# Minibinder design against a glycosyltransferase family 4 protein

The target is a glycosyltransferase family 4 protein from a Chloroflexota bacterium.

Target sequence: MASFAANDERSDFWLFVGRLSAYKRADIAVRAFNDIGMRLLVVGEGRERGALERMASENVVFTGRADDATLRSLLASARGLVFPAEDDFGIVCAEALASGAPVVALAAGGIFDIVRDGDEGVLVDVPEPRAFAEGVLRAERARFEPKALRDSARRFDVSRFRERVRAIVDDAREKGRAR

Starting binder: MMTIEEIARAFYATLEEYAEKSGNLAAARGMREIFESAERPGNRPLMAAILILLQQELARVKREQQ

Predicted starting complex, target first:
Amino acid sequence: MASFAANDERSDFWLFVGRLSAYKRADIAVRAFNDIGMRLLVVGEGRERGALERMASENVVFTGRADDATLRSLLASARGLVFPAEDDFGIVCAEALASGAPVVALAAGGIFDIVRDGDEGVLVDVPEPRAFAEGVLRAERARFEPKALRDSARRFDVSRFRERVRAIVDDAREKGRAR
Amino acid sequence: MMTIEEIARAFYATLEEYAEKSGNLAAARGMREIFESAERPGNRPLMAAILILLQQELARVKREQQ
């Protein structure tokens, strides 16, 4: 009987999650995974779905949108999340870390608040398929530990909670004074 | 709550219909491979998630055939 690799607790797929619009750059993820041949599950809907499906090799599977519970289950089991777009707020990246999935993301925008290269995943310098393919392979070699990623993600909950509470309190005080 | 056996039975029945209705054998094979790699004790939430996604895709295909 063949023994299993050290990643048996991770399932045999990577994730892209988001709207299938041009600016989310699922095309980069699809082309990167065409090249390296690993399984990619593309979770989302959008105008570009037809074109993305036509460019995808058989290892890339499209599923449509996922509700929160389904997404949490996917993130808890995926080998990692690929996030090729520049985005002001990478909440799905933070959710991936909180679920124990490493992140391979474009080194731009708000991602620097979430992912430190080598700690929670891999930061890719350019939005190009070859660069992301190499980033995924680098993440695979690093063998990130899910518990360590979840531990790292606790910092987001505390910071955001405090900011949200302060904003709610400040807004209530302003409305009371404006009367 | 569905057992692992019930989830698997539903998945393969849904997969058969999806392959027939969509004609997309590559996507069907991909979904099958993902499910089979997830099919083990303790992995019920993932198996359920994959089933839900496949059911959603079958529903989409049926709507497109109207």

All structures and effects on binding described here are computed, and none has been tested by experiment.

## Helix 3 opposite target T70 and S73

Introduced into the starting binder, A49S is a predicted improvement for binding. The binder's A49, on helix 3, rests against target T70. Serine keeps that contact and adds a hydrogen bond to target S73, probably because it supplies a hydroxyl while taking up little extra room. This candidate becomes the current lead.

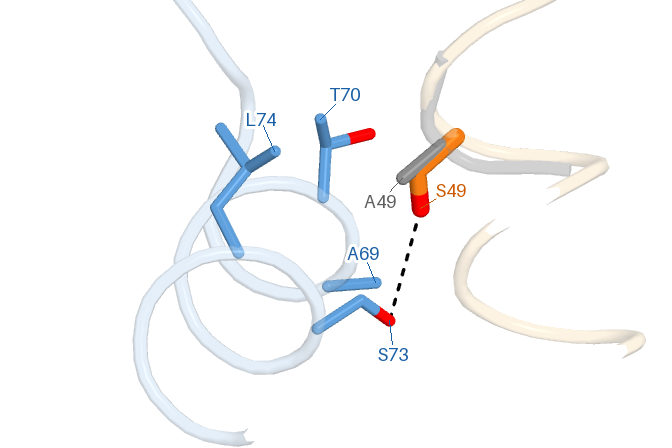
A49S beside target T70 and S73, with the old side chain in gray, the new one in orange and target residues in blue. Dashes in these pictures mark polar contacts in a single prediction; a bond that most other predictions lack is treated as absent in the text.

Adding S49H to the lead should make binding much weaker. The candidate has no reliable docked structure, so its contacts cannot be read. Histidine can also form hydrogen bonds, but its ring is probably too large for the space serine fills beside target T70 and S73. S49 stays.

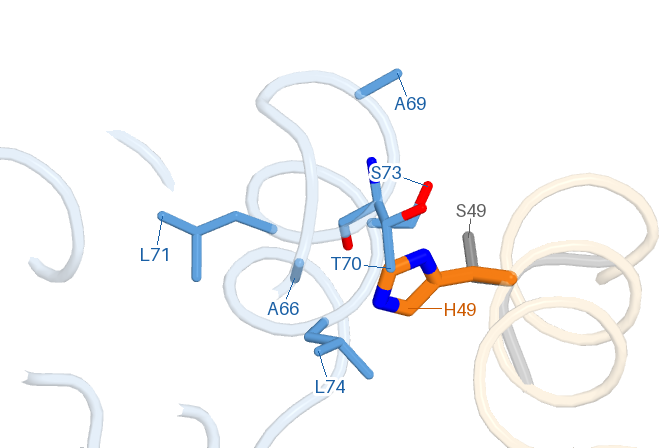
S49H overlaid on the earlier design's pose, near target A69, T70, S73 and L74.

## Charged contacts on helices 2 and 3

Predicted binding after R40L deteriorates sharply. In the lead, R40 on helix 2 forms a salt bridge with E9 in a target loop, while the leucine variant cannot be placed on the target with confidence. A hydrophobic side chain cannot pair with a carboxylate, which may explain the loss. The mutation is dropped.

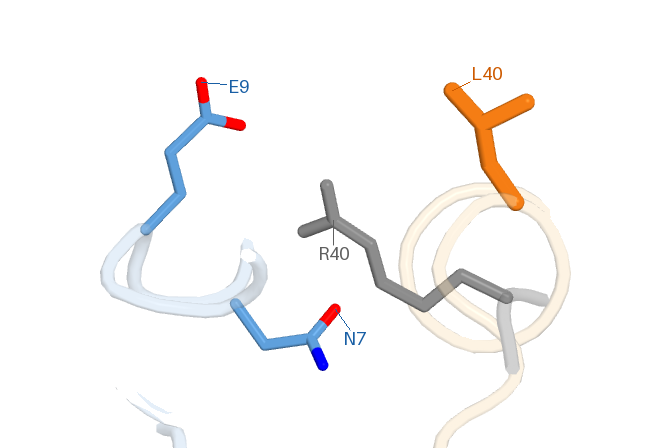
R40L overlaid on the earlier design's pose, near target N7 and E9.

If E57L is introduced, the predicted verdict for binding is impairment. The binder's E57, on helix 3, lies against target T63 and forms a salt bridge with target R49, though it also sits near the like-charged target E45. Leucine keeps only the T63 contact. Binder R60 gains a salt bridge to E45 and packing against R49, while binder I34 loses touch with target V61. The lost acid seems to outweigh the gains, and E57 stays.

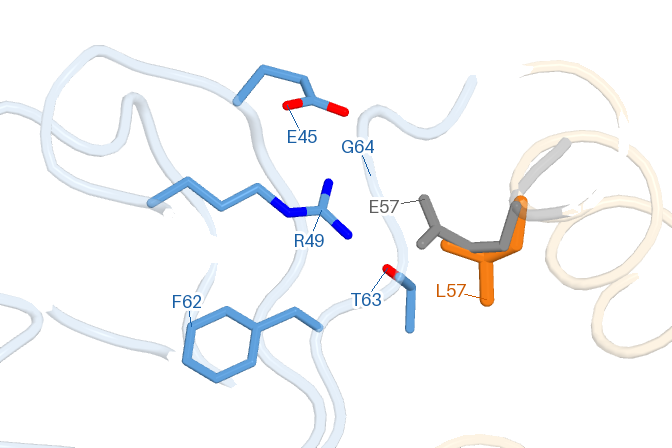
E57L among target E45, R49 and T63.

For complex formation, the expected consequence of E33D is a loss. E33 on binder helix 2 makes a salt bridge with target R39. Aspartate keeps the bridge and also packs against that arginine, so the contacts do not explain the result. Its shorter reach may make the geometry less favorable. The lead keeps E33.

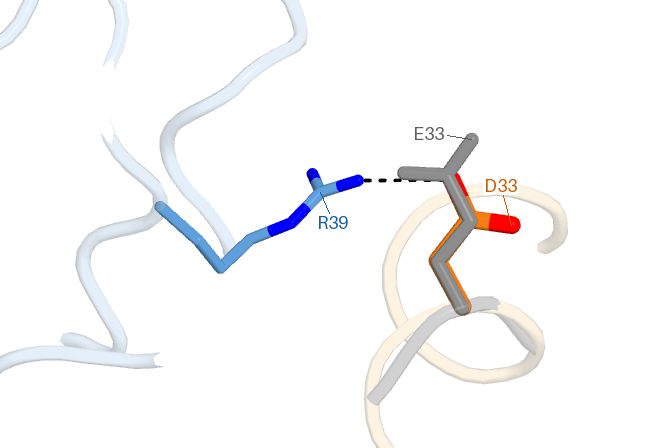
E33D next to target R39.

## The two ends of helix 3

L46K is a major predicted setback for binding. Near the start of helix 3, the binder's L46 nestles against target F13 and S77. With lysine there, no dependable pose emerges. A likely reason is the cost of burying a charge where leucine provides a nonpolar partner for the aromatic ring. L46 is retained.

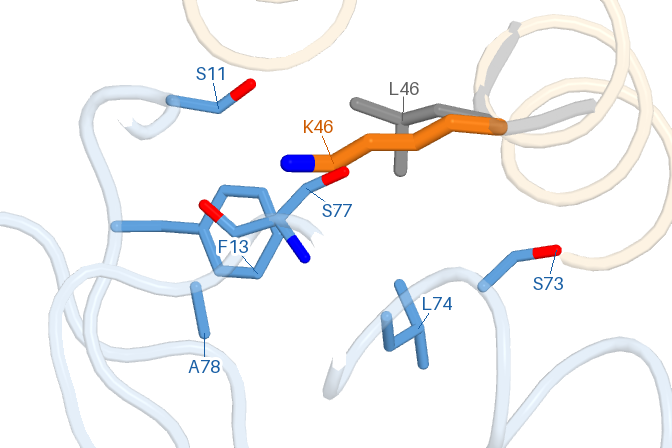
L46K overlaid on the earlier design's pose, near target F13, L74 and S77.

Adding E57F should weaken binding considerably. Farther along the helix, this mutation removes the acid that pairs with target R49, and the model cannot settle on a binding mode. Phenylalanine is uncharged like the leucine tried here, and its bulk may fit poorly between target E45, R49 and T63. The lead is unchanged.

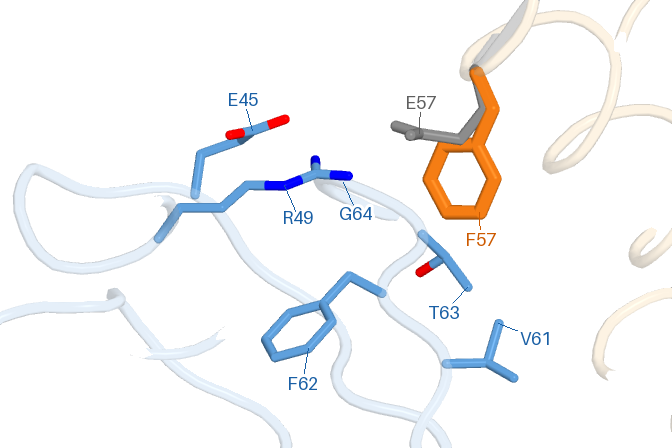
E57F overlaid on the earlier design's pose, near target E45, R49 and T63.

## The end of helix 2 and the target loop at E9 and R10

Modeled binding after P41K improves greatly. The binder's P41 has no consistent contact with the target, whereas lysine lies along target E9 and donates a hydrogen bond to the backbone of target R10. Nearby, binder N43 gains a hydrogen bond to target S77, and the backbones of binder P45 and L46 gain hydrogen bonds to target S73. The contact between binder I34 and target V61 is lost.

Lysine's reach probably accounts for part of the gain, and removing a rigid proline may also let the adjoining loop sit closer to the target. The current lead now carries P41K/A49S.

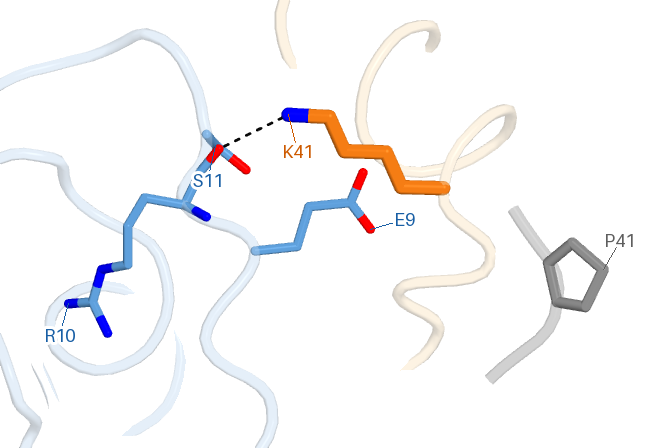
P41K near target E9, R10 and S11, with the old binder overlaid on the new pose.

## Position 57 between target E45 and R49

If E57F is introduced into this new lead, the computed verdict is again severe impairment. This time there is a pose to inspect. F57 makes no lasting contact with the target, giving up both the salt bridge to target R49 and the packing on target T63. Binder R60 picks up a salt bridge with target E45, which apparently does not compensate. E57 remains.

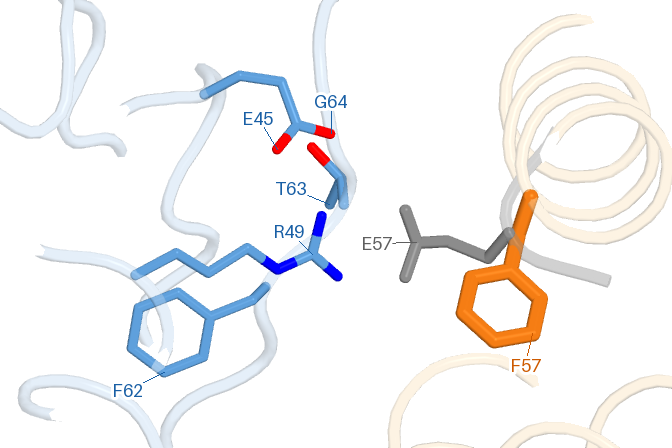
E57F in the P41K/A49S binder, near target E45, R49 and T63.

For E57R, the predicted consequence is a large loss in complex formation. In principle, arginine could pair with target E45, but no trustworthy complex is obtained. It replaces the attraction to target R49 with a like charge, close to the binder's own R60, and that cluster of positive groups is a plausible cause. The mutation is not kept.

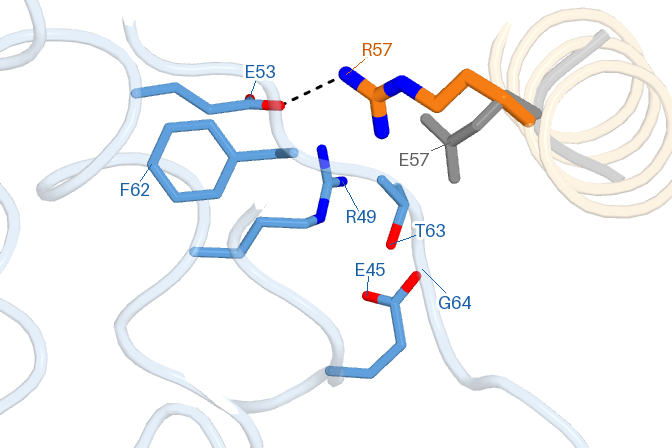
E57R near target E45, R49, E53 and T63.

## Helix 2 against target R39 and V61

Introduced into the lead, G30I is an expected improvement for binding. The binder's G30 only grazes target R39 and V61, while isoleucine packs against both and against target N59. Binder A27 now also meets V61, and binder E33 adds packing to its salt bridge with R39, although binder I34 loses contact with that arginine. The branched hydrophobic side chain appears to fill space that glycine leaves empty. G30I joins P41K/A49S in the current lead.

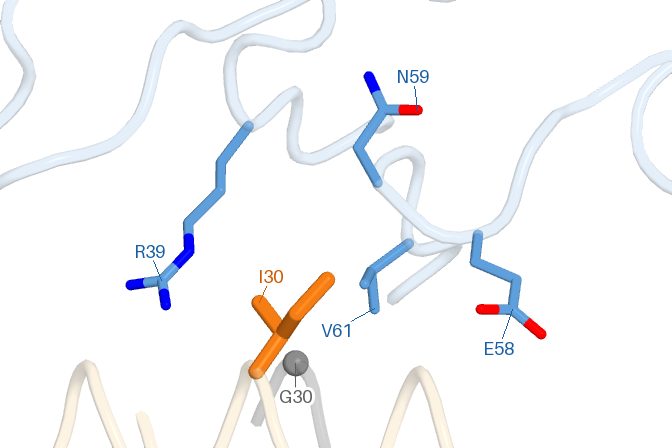
G30I facing target R39, N59 and V61.

Adding E33M should make binding weaker. Methionine still lies against target R39 but cannot form the glutamate's salt bridge. Taken with E33D, this suggests that the position benefits from both the charge and the length of glutamate. E33 stays.

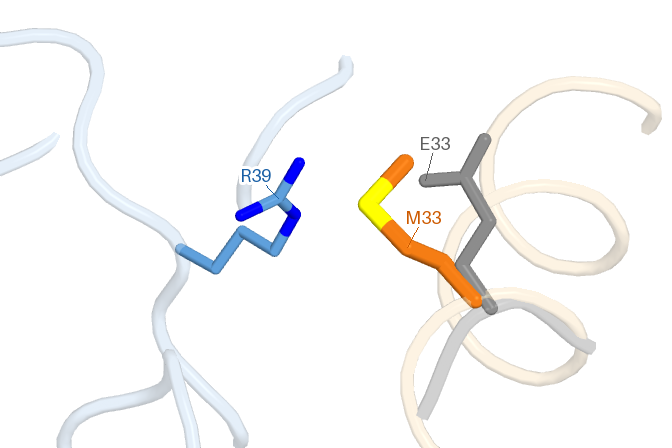
E33M next to target R39.

## The face of helix 3

Predicted binding after L53G deteriorates markedly. The binder's L53 spans target T63, T70 and L74, whereas glycine hardly reaches T63. The binder shifts on the target and loses two hydrogen bonds, from its S49 to target S73 and from its Q56 to the backbone of target T63. Leucine probably acts as an anchor that keeps these polar neighbors aligned, and glycine may also destabilize the helix. The lead keeps L53.

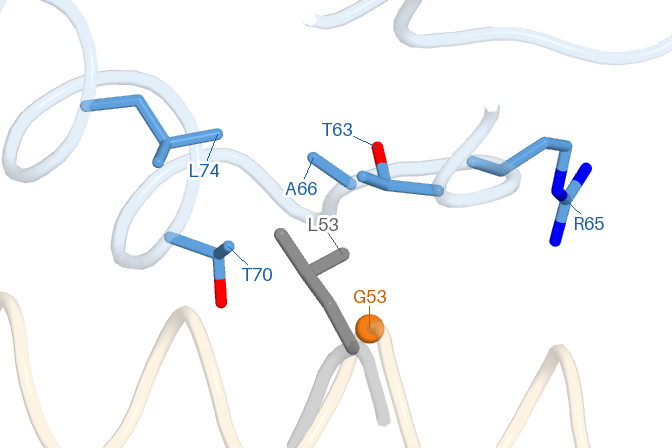
L53G opposite target T63, T70 and L74.

If S49M is introduced, the modeled verdict is strong impairment. Methionine lacks the hydroxyl that bonds to target S73, and the candidate yields no credible pose. Since alanine is accommodated without that bond and histidine also fares badly, crowding near target T70 is the likelier explanation. S49 is retained.

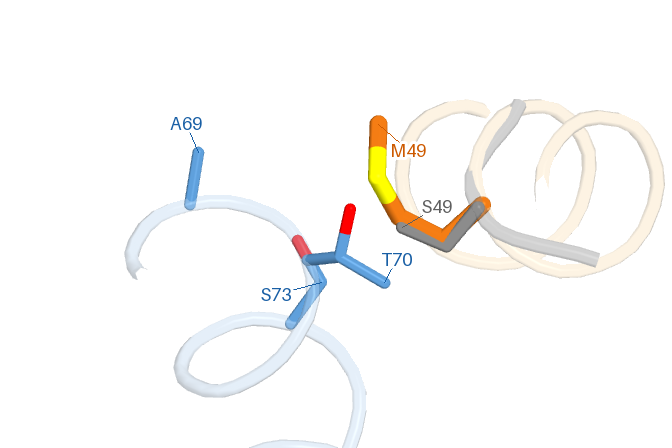
S49M overlaid on the earlier design's pose, near target A69, T70 and S73.

The predicted consequence of E57D for complex formation is essentially no difference. Aspartate keeps the salt bridge with target R49. It gives up the packing on target T63 but also avoids the close approach to target E45, and these effects may cancel. It is the only replacement tried here that stays acidic and the only one that is tolerated. With no clear gain, the lead keeps E57.

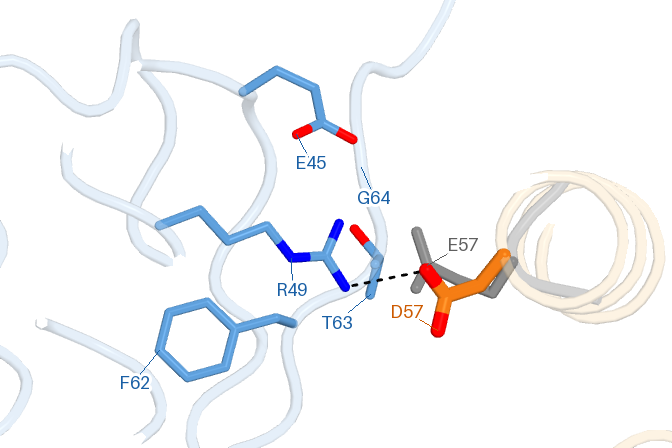
E57D among target E45, R49 and T63.

## The resulting complex

The best design carries G30I/P41K/A49S. It is predicted to bind far better than the starting binder, and its interface is modeled with confidence.

Final binder: MMTIEEIARAFYATLEEYAEKSGNLAAARIMREIFESAERKGNRPLMASILILLQQELARVKREQQ

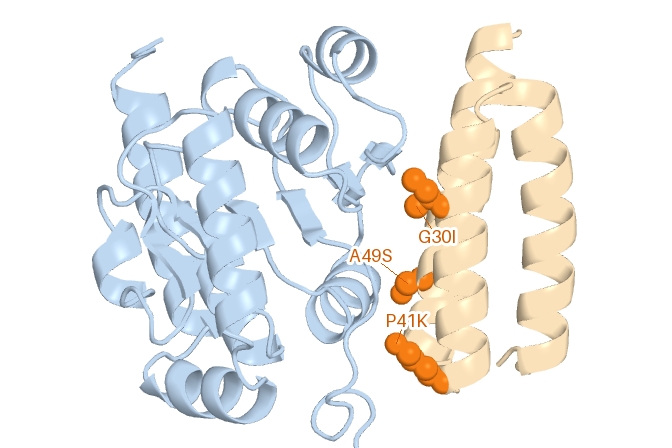
The whole final complex, with the target in pale blue, the binder in pale orange and the side chains that differ from the start as orange spheres.

## What the target wants from a binder

The predictions favor hydrophobic side chains at three binder positions: I30 against target R39, N59 and V61, L46 against target F13 and S77, and L53 across target T63, T70 and L74. Binder A26, A27, M31 and I34 extend this packing, though they are not varied here. Position 49 does best with a small residue, preferably a serine that can bond to target S73.

Among the polar contacts, the models favor glutamate at binder position 33 for target R39, and either acid at 57 for target R49. Lysine at 41 reaches the backbone of target R10, while binder N43 and Q56 add hydrogen bonds to target S77 and the backbone of target T63 and R65. Arginine is preferred over leucine at 40, although its salt bridge to target E9 is not a steady feature of the final model.

The predictions argue against bulk at binder position 49, lysine at 46, glycine at 30 or 53, proline at 41, a shortened or uncharged side chain at 33, and hydrophobic or basic residues at 57.